Client: How does a minibinder grip a helical surface where aromatic and aliphatic side chains lie among lysines and glutamines? That is the problem with this site on the flagellar protein FliJ from Burkholderiales.

The target sequence: MVKSQLQTLIELAESELDVATKSLGRAVKAKDDADAQLTMLVQYRSDYEDKLQNHAQRGLNVAQFANFQAFIGKLDQAIEGQKKIIVDAEYRVKSATLHWQECEKKRLSYQVLIDKNQRQAQLKEAKRDQKQTDELATRTLFYKR

The starting binder: MSALEKEFEKYEKKMEELKEKLKKSGNPKENFVEFIIQMLEFAEEFPEDDAYEFLSYMAKKIF

Computed backbone of the complex, before any changes:
Amino acid sequence: MVKSQLQTLIELAESELDVATKSLGRAVKAKDDADAQLTMLVQYRSDYEDKLQNHAQRGLNVAQFANFQAFIGKLDQAIEGQKKIIVDAEYRVKSATLHWQECEKKRLSYQVLIDKNQRQAQLKEAKRDQKQTDELATRTLFYKR
Amino acid sequence: MSALEKEFEKYEKKMEELKEKLKKSGNPKENFVEFIIQMLEFAEEFPEDDAYEFLSYMAKKIF
């Protein structure tokens, strides 16, 4: 009865841990993707800033230069936006990690109880086997004599 | 209208369509970042000087 209830509880805890593991994986991937997007945006900004400097040195179209500087401003705005997205993603990883840890602690607590019950059952079986052996030995000594 | 400017207009239409699609998603920060990334990806489809012109055109027309 108690062992059957513990089996149901650990199976539920293992299911919850599996869901938490997958949720943590998704959060980590989203954070990694957000980091990669920031790296790409920063690289684009660096590349186009270099192109702008080279273009300015060659004395080409002033109107295009001004409009391109305006685009760099929008790119900076996107970079700042992406930094905020990364902060949100970091928070989600931390939240998913804490939830995972709680699920794992719960599973471990049930596993400890299952192990304890198994040890107690093994001790009972060994004690029963020893008692039966002692009883047979006593009977043998008593009647063979 | 130049051949290059006609080509820019095709991408401008694609960017406007993306803007409307992104409004439906409802996350403004992610939408703006995605919008800028797509524009940069379209710019990479042009030779360097044309990409410069494309981004200048888009800065004037869309922002």

Consultant: It must cover the oily surface while accommodating the polar groups. Here the binder's second and third helices lie across target Tyr44, Tyr48, Phe68 and Phe71. Every verdict on binding comes from a predicted interface, so structures and outcomes alike are computed, not measured. Each trial alters the parent, the best binder so far, and is compared with it.

Client: What about glutamate 44 to tyrosine with glutamate 53 to tryptophan?

Consultant: The pair is predicted to bind worse. Both rings touch the target, but the glutamates' hydrogen bonds to target Tyr48 and Gln64 disappear, and packing apparently does not repay them.

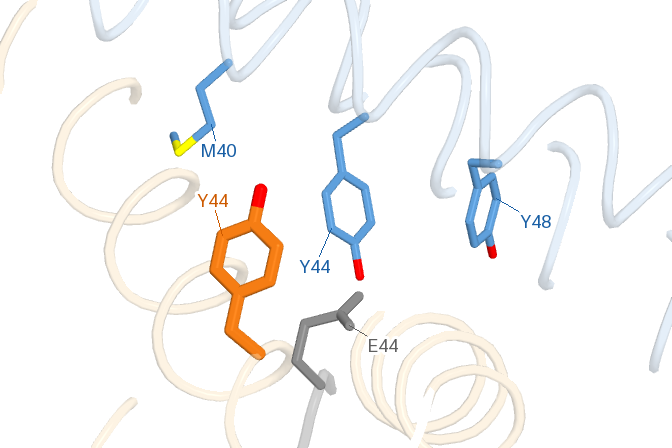
Glutamate 44 to tyrosine near target Tyr44 and Tyr48, with the old side chain gray, the new orange and the target blue. Throughout, dashed lines are the polar contacts of just the one model drawn; only those that persist from model to model count as bonds in the text.

Client: Isoleucine 36 to leucine, isoleucine 37 to arginine, glutamate 44 to aspartate and glutamate 53 to phenylalanine?

Consultant: Predicted binding is greatly reduced, with no reliable placement. Binder Ile37 normally meets target Gln37, Met40 and Leu41, a mostly nonpolar patch that may disfavor arginine.

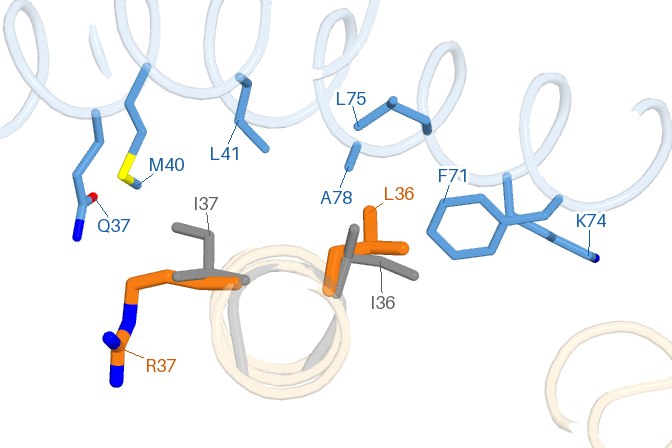
Isoleucine 36 to leucine and isoleucine 37 to arginine, overlaid on the parent's pose near target Leu41 and Ala78.

Client: Lysine 29 to arginine, phenylalanine 32 to histidine, glutamate 41 to valine and tyrosine 52 to glutamine?

Consultant: These are predicted to destabilize the complex severely. Binder Arg29 loses the salt bridge to target Asp88 and sits near the like charge of Lys84, while binder Gln52 gives up target Leu52. Either could contribute.

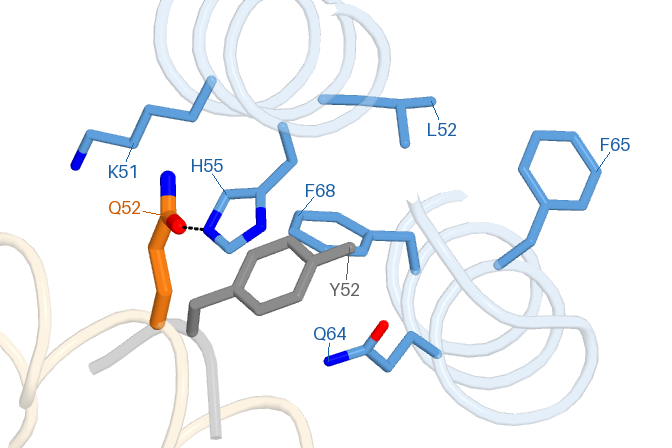
Tyrosine 52 to glutamine beside target His55 and Phe68.

Client: How about glutamate 48 to arginine with phenylalanine 63 to tyrosine?

Consultant: The predicted effect is strongly negative. Binder Arg48 leaves target Lys51, perhaps through repulsion, and binder Tyr63 only grazes target Lys74, where phenylalanine rests.

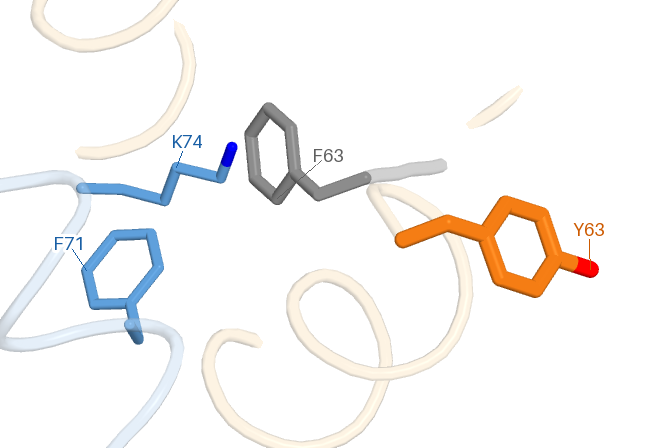
Phenylalanine 63 to tyrosine beside target Phe71 and Lys74.

Client: Lysine 29 to proline, methionine 39 to glutamine, serine 56 to aspartate and phenylalanine 63 to tyrosine?

Consultant: This variant is predicted to bind far worse, and its position is uncertain. Glutamine may poorly replace binder Met39 against target Phe71, though no substitution is isolated.

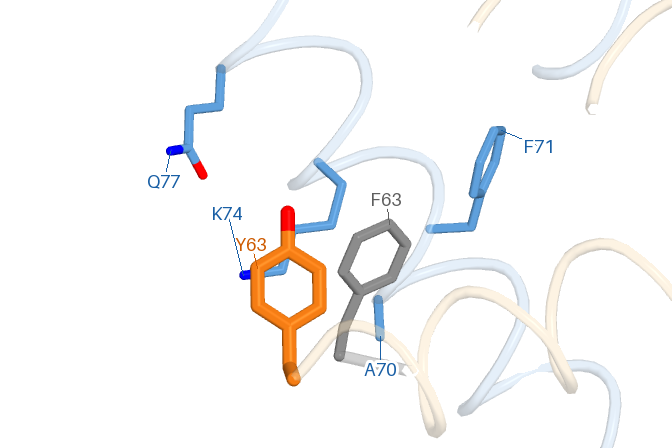
Phenylalanine 63 to tyrosine, overlaid on the parent's pose near target Phe71 and Lys74.

Client: And lysine 29 to aspartate with valine 33 to histidine?

Consultant: They are predicted to diminish binding sharply, leaving no dependable structure. Binder Val33 fits against target Ala78 and Gln82, where histidine may be too bulky.

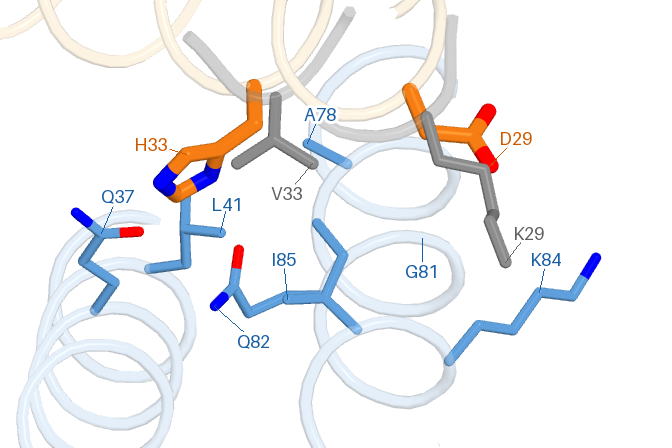
Valine 33 to histidine and lysine 29 to aspartate near target Ala78 and Ile85.

Client: Phenylalanine 32 to leucine with phenylalanine 63 to serine?

Consultant: Predicted binding is much reduced, and the docking is unresolved. Both parent rings lie against target Lys74, so smaller replacements plausibly uncover its hydrocarbon stem.

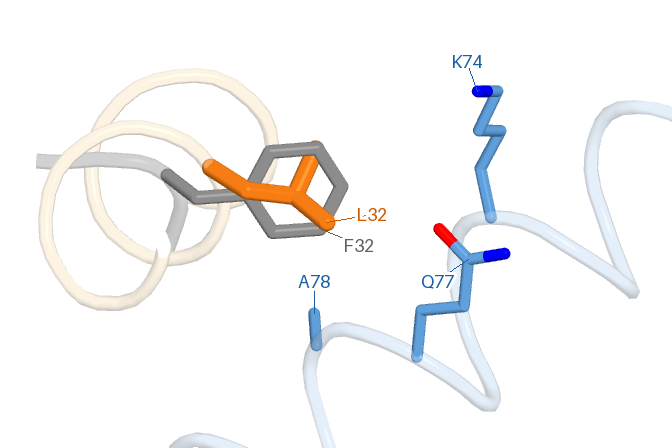
Phenylalanine 32 to leucine beside target Lys74, Gln77 and Ala78.

Client: What does lysine 29 to glutamate do alongside leucine 55 to glutamine?

Consultant: The combination is predicted to bind much worse. Binder Glu29 forms a salt bridge with target Lys84, but binder Gln55 loses target Phe68. A polar amide among aromatic rings may outweigh the new charge pair.

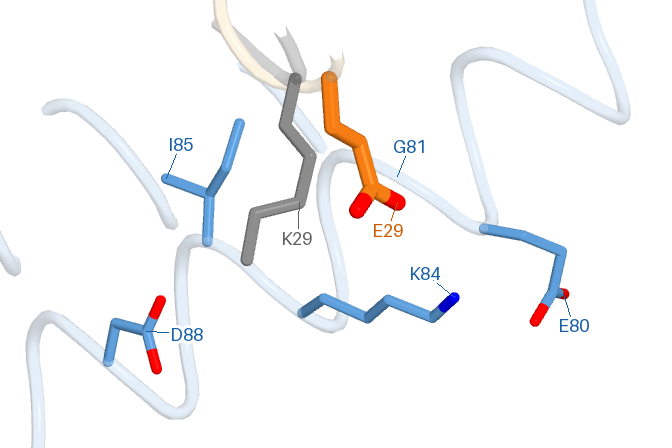
Lysine 29 to glutamate near target Lys84 and Asp88.

Client: Phenylalanine 32 to tryptophan with alanine 51 to glycine?

Consultant: The predicted effect is large and negative. Binder Trp32 keeps its neighbors and adds a hydrogen bond to the backbone of target Lys74, but binder Leu40 and Glu44 lose target Tyr48. Glycine may also loosen the third helix.

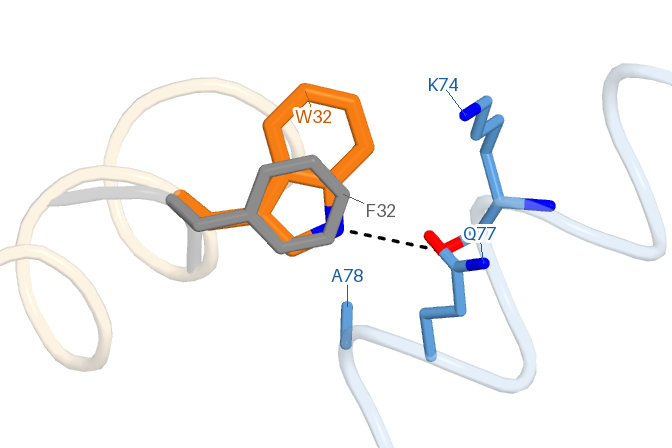
Phenylalanine 32 to tryptophan beside target Lys74, Gln77 and Ala78.

Client: Isoleucine 36 to leucine, alanine 43 to methionine, glutamate 48 to tryptophan and leucine 55 to tryptophan?

Consultant: They are predicted to destabilize the complex greatly, and no trustworthy arrangement emerges. Three side chains grow near target Tyr48 and Lys51, which suggests crowding.

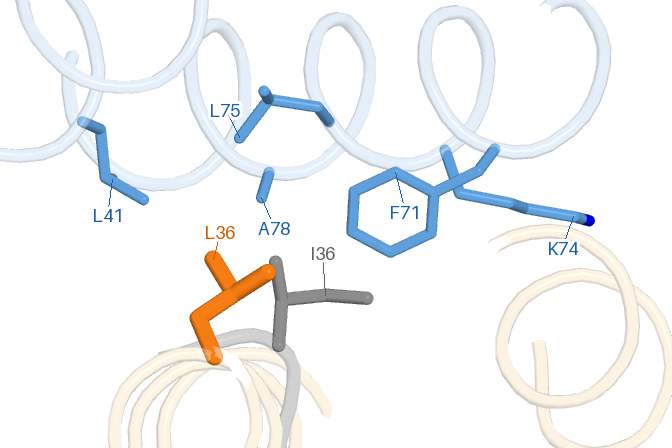
Isoleucine 36 to leucine near target Phe71, Leu75 and Ala78.

Client: And glutamate 7 to leucine with glutamate 34 to glutamine?

Consultant: Predicted binding is improved, and both substitutions enter the parent. Neither glutamate holds a steady target contact, nor does binder Leu7, but binder Gln34 hydrogen bonds to target Gln37. An amide can both donate and accept, which may explain the gain, although the leucine could contribute indirectly.

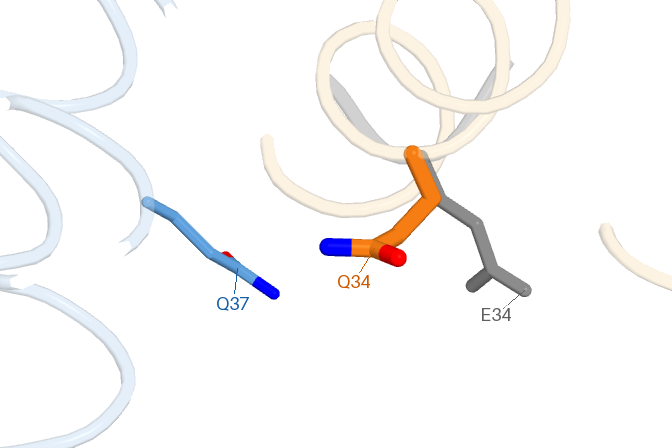
Glutamate 34 to glutamine beside target Gln37.

Client: Glutamate 41 to methionine, glutamate 44 to aspartate, tyrosine 52 to asparagine and leucine 55 to aspartate?

Consultant: This set is predicted to bind far worse, without a credible pose. Binder Tyr52 and Leu55 both cover target Phe68 in the parent, and short polar groups probably cannot replace them.

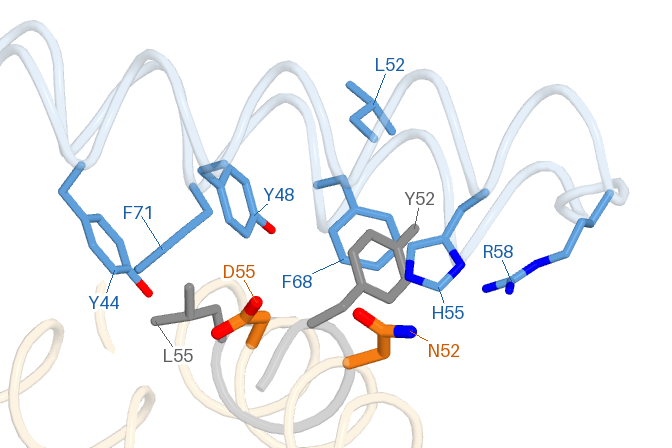
Tyrosine 52 to asparagine and leucine 55 to aspartate near target Tyr48, Phe68 and Phe71.

Client: How about phenylalanine 32 to isoleucine with glutamate 53 to asparagine?

Consultant: Predicted binding is sharply reduced, and the new contacts are unknown. Isoleucine may cover target Lys74, Gln77 and Ala78 less well than the ring, and asparagine may not reach target Gln64.

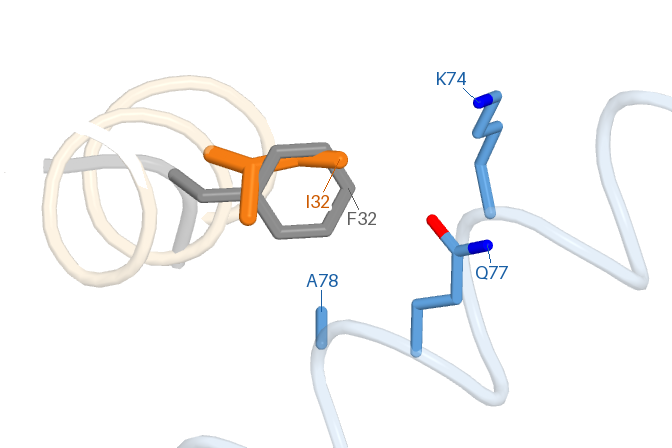
Phenylalanine 32 to isoleucine beside target Lys74, Gln77 and Ala78.

Client: Phenylalanine 32 to lysine with serine 56 to glycine?

Consultant: These are predicted to diminish binding greatly. Binder Lys32 merely brushes target Gln77, perhaps repelled by target Lys74. Binder Gly56 lacks serine's hydrogen bond to the backbone of target Gln64, and the bond to target Gln37 also goes.

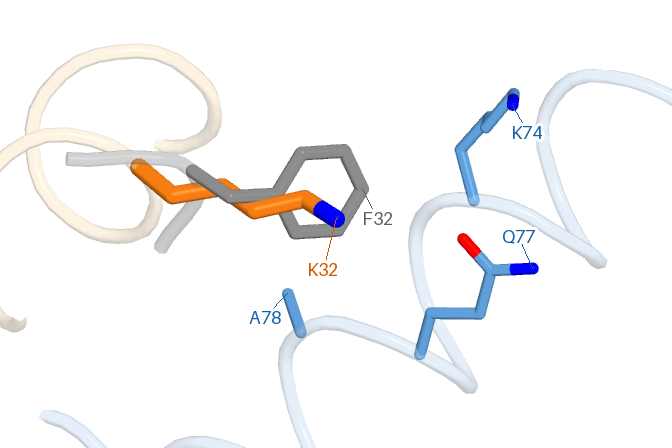
Phenylalanine 32 to lysine beside target Lys74, Gln77 and Ala78.

Client: Isoleucine 37 to methionine, leucine 40 to tyrosine, alanine 43 to glutamate and glutamate 53 to methionine?

Consultant: The predicted effect is heavily negative, with no clear binding geometry. Binder Leu40 nestles among target Tyr44, Tyr48 and Phe71, where tyrosine may not fit.

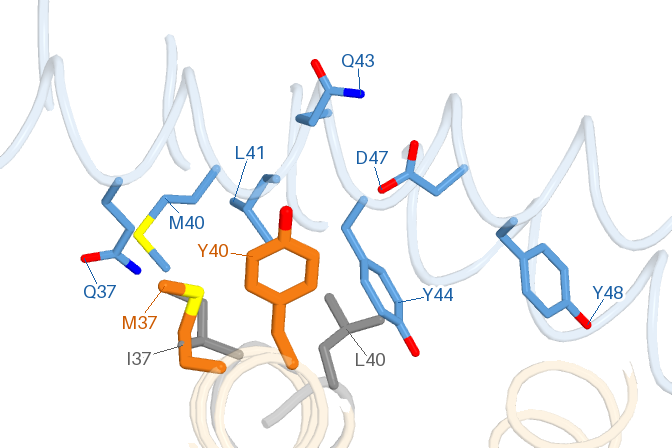
Leucine 40 to tyrosine and isoleucine 37 to methionine near target Met40, Tyr44 and Tyr48.

Client: Tyrosine 52 to asparagine with leucine 55 to phenylalanine?

Consultant: The variant is predicted to bind much worse and cannot be placed reliably. Binder Tyr52 ordinarily touches target His55, Leu60 and Phe68, and a ring at binder position 55 apparently does not compensate.

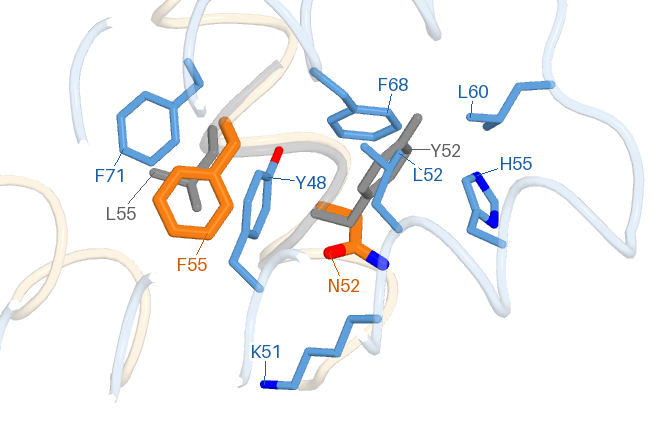
Tyrosine 52 to asparagine and leucine 55 to phenylalanine near target His55, Phe68 and Phe71.

Client: Lysine 29 to aspartate, leucine 40 to isoleucine, serine 56 to glycine and lysine 60 to arginine?

Consultant: Together they are predicted to boost binding, and all four join the parent. Where lysine only skims target Asn67, binder Arg60 hydrogen bonds to it and lies along target Ala66 and Ala70. Binder Gly56 trades serine's bond to target Gln64 for a backbone bond to target Tyr48. Binder Asp29 retains target Gly81 and Ile85, while binder Ile40 keeps target Tyr44 and Phe71 but releases Tyr48.

Binder Tyr52 also reaches target Tyr44, and binder Asp49 forms a salt bridge with target Lys51. The third helix seems to reseat, but no single substitution can take the credit.

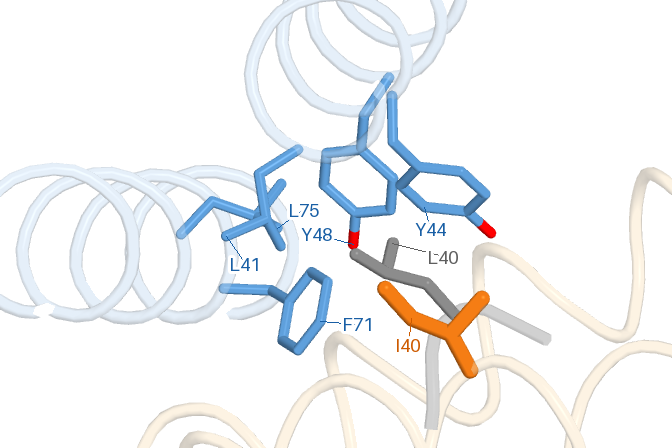
Leucine 40 to isoleucine among target Tyr44, Tyr48 and Phe71.

Client: What about isoleucine 40 to leucine with tyrosine 52 to asparagine?

Consultant: Predicted binding is greatly reduced. Binder Leu40 keeps isoleucine's partners, but binder Asn52 retains only target Phe68, losing Tyr44, Tyr48 and Lys51, and the nearby salt bridge breaks. The missing ring is the likelier cause.

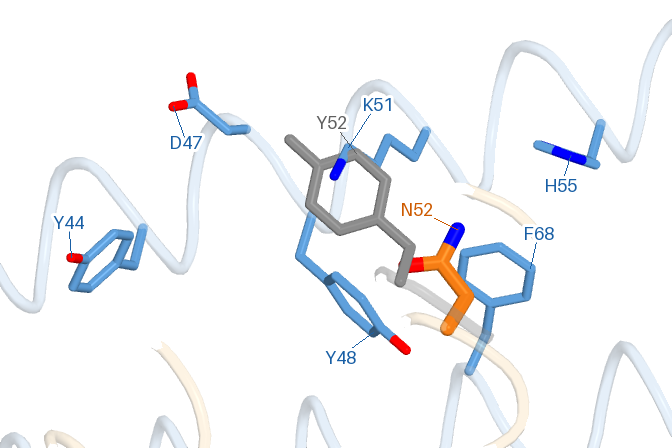
Tyrosine 52 to asparagine near target Tyr44, Tyr48, Lys51 and Phe68.

Client: Which design is best overall?

Consultant: The parent carrying Leu7, Asp29, Gln34, Ile40, Gly56 and Arg60 is predicted to bind far better than the start, with a confidently modelled interface.

Its sequence: MSALEKLFEKYEKKMEELKEKLKKSGNPDENFVQFIIQMIEFAEEFPEDDAYEFLGYMARKIF

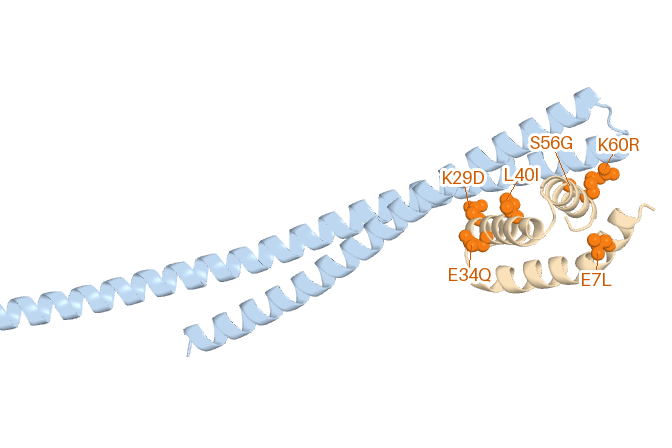
The final complex, with the target pale blue, the binder pale orange and side chains that differ from the start as orange spheres.

Client: So what does this target want?

Consultant: The predictions favor compact aliphatic residues, binder Ile40 and Leu55, against target Tyr44 and Phe71, with binder Val33, Ile36 and Ile37 extending the nonpolar face. They favor rings on either side: binder Tyr52 among the target's aromatics, and binder Phe32 and Phe63 along target Lys74. At the edges, they favor binder Gln34, Asp49 and Arg60 as polar partners for target Gln37, Lys51 and Asn67, respectively.

They disfavor variants that replace those rings or put bulky or polar groups in the nonpolar face. These are inferences from combined substitutions, and context matters: binder Asp29 and Gly56 each appear in both a predicted loss and a predicted gain.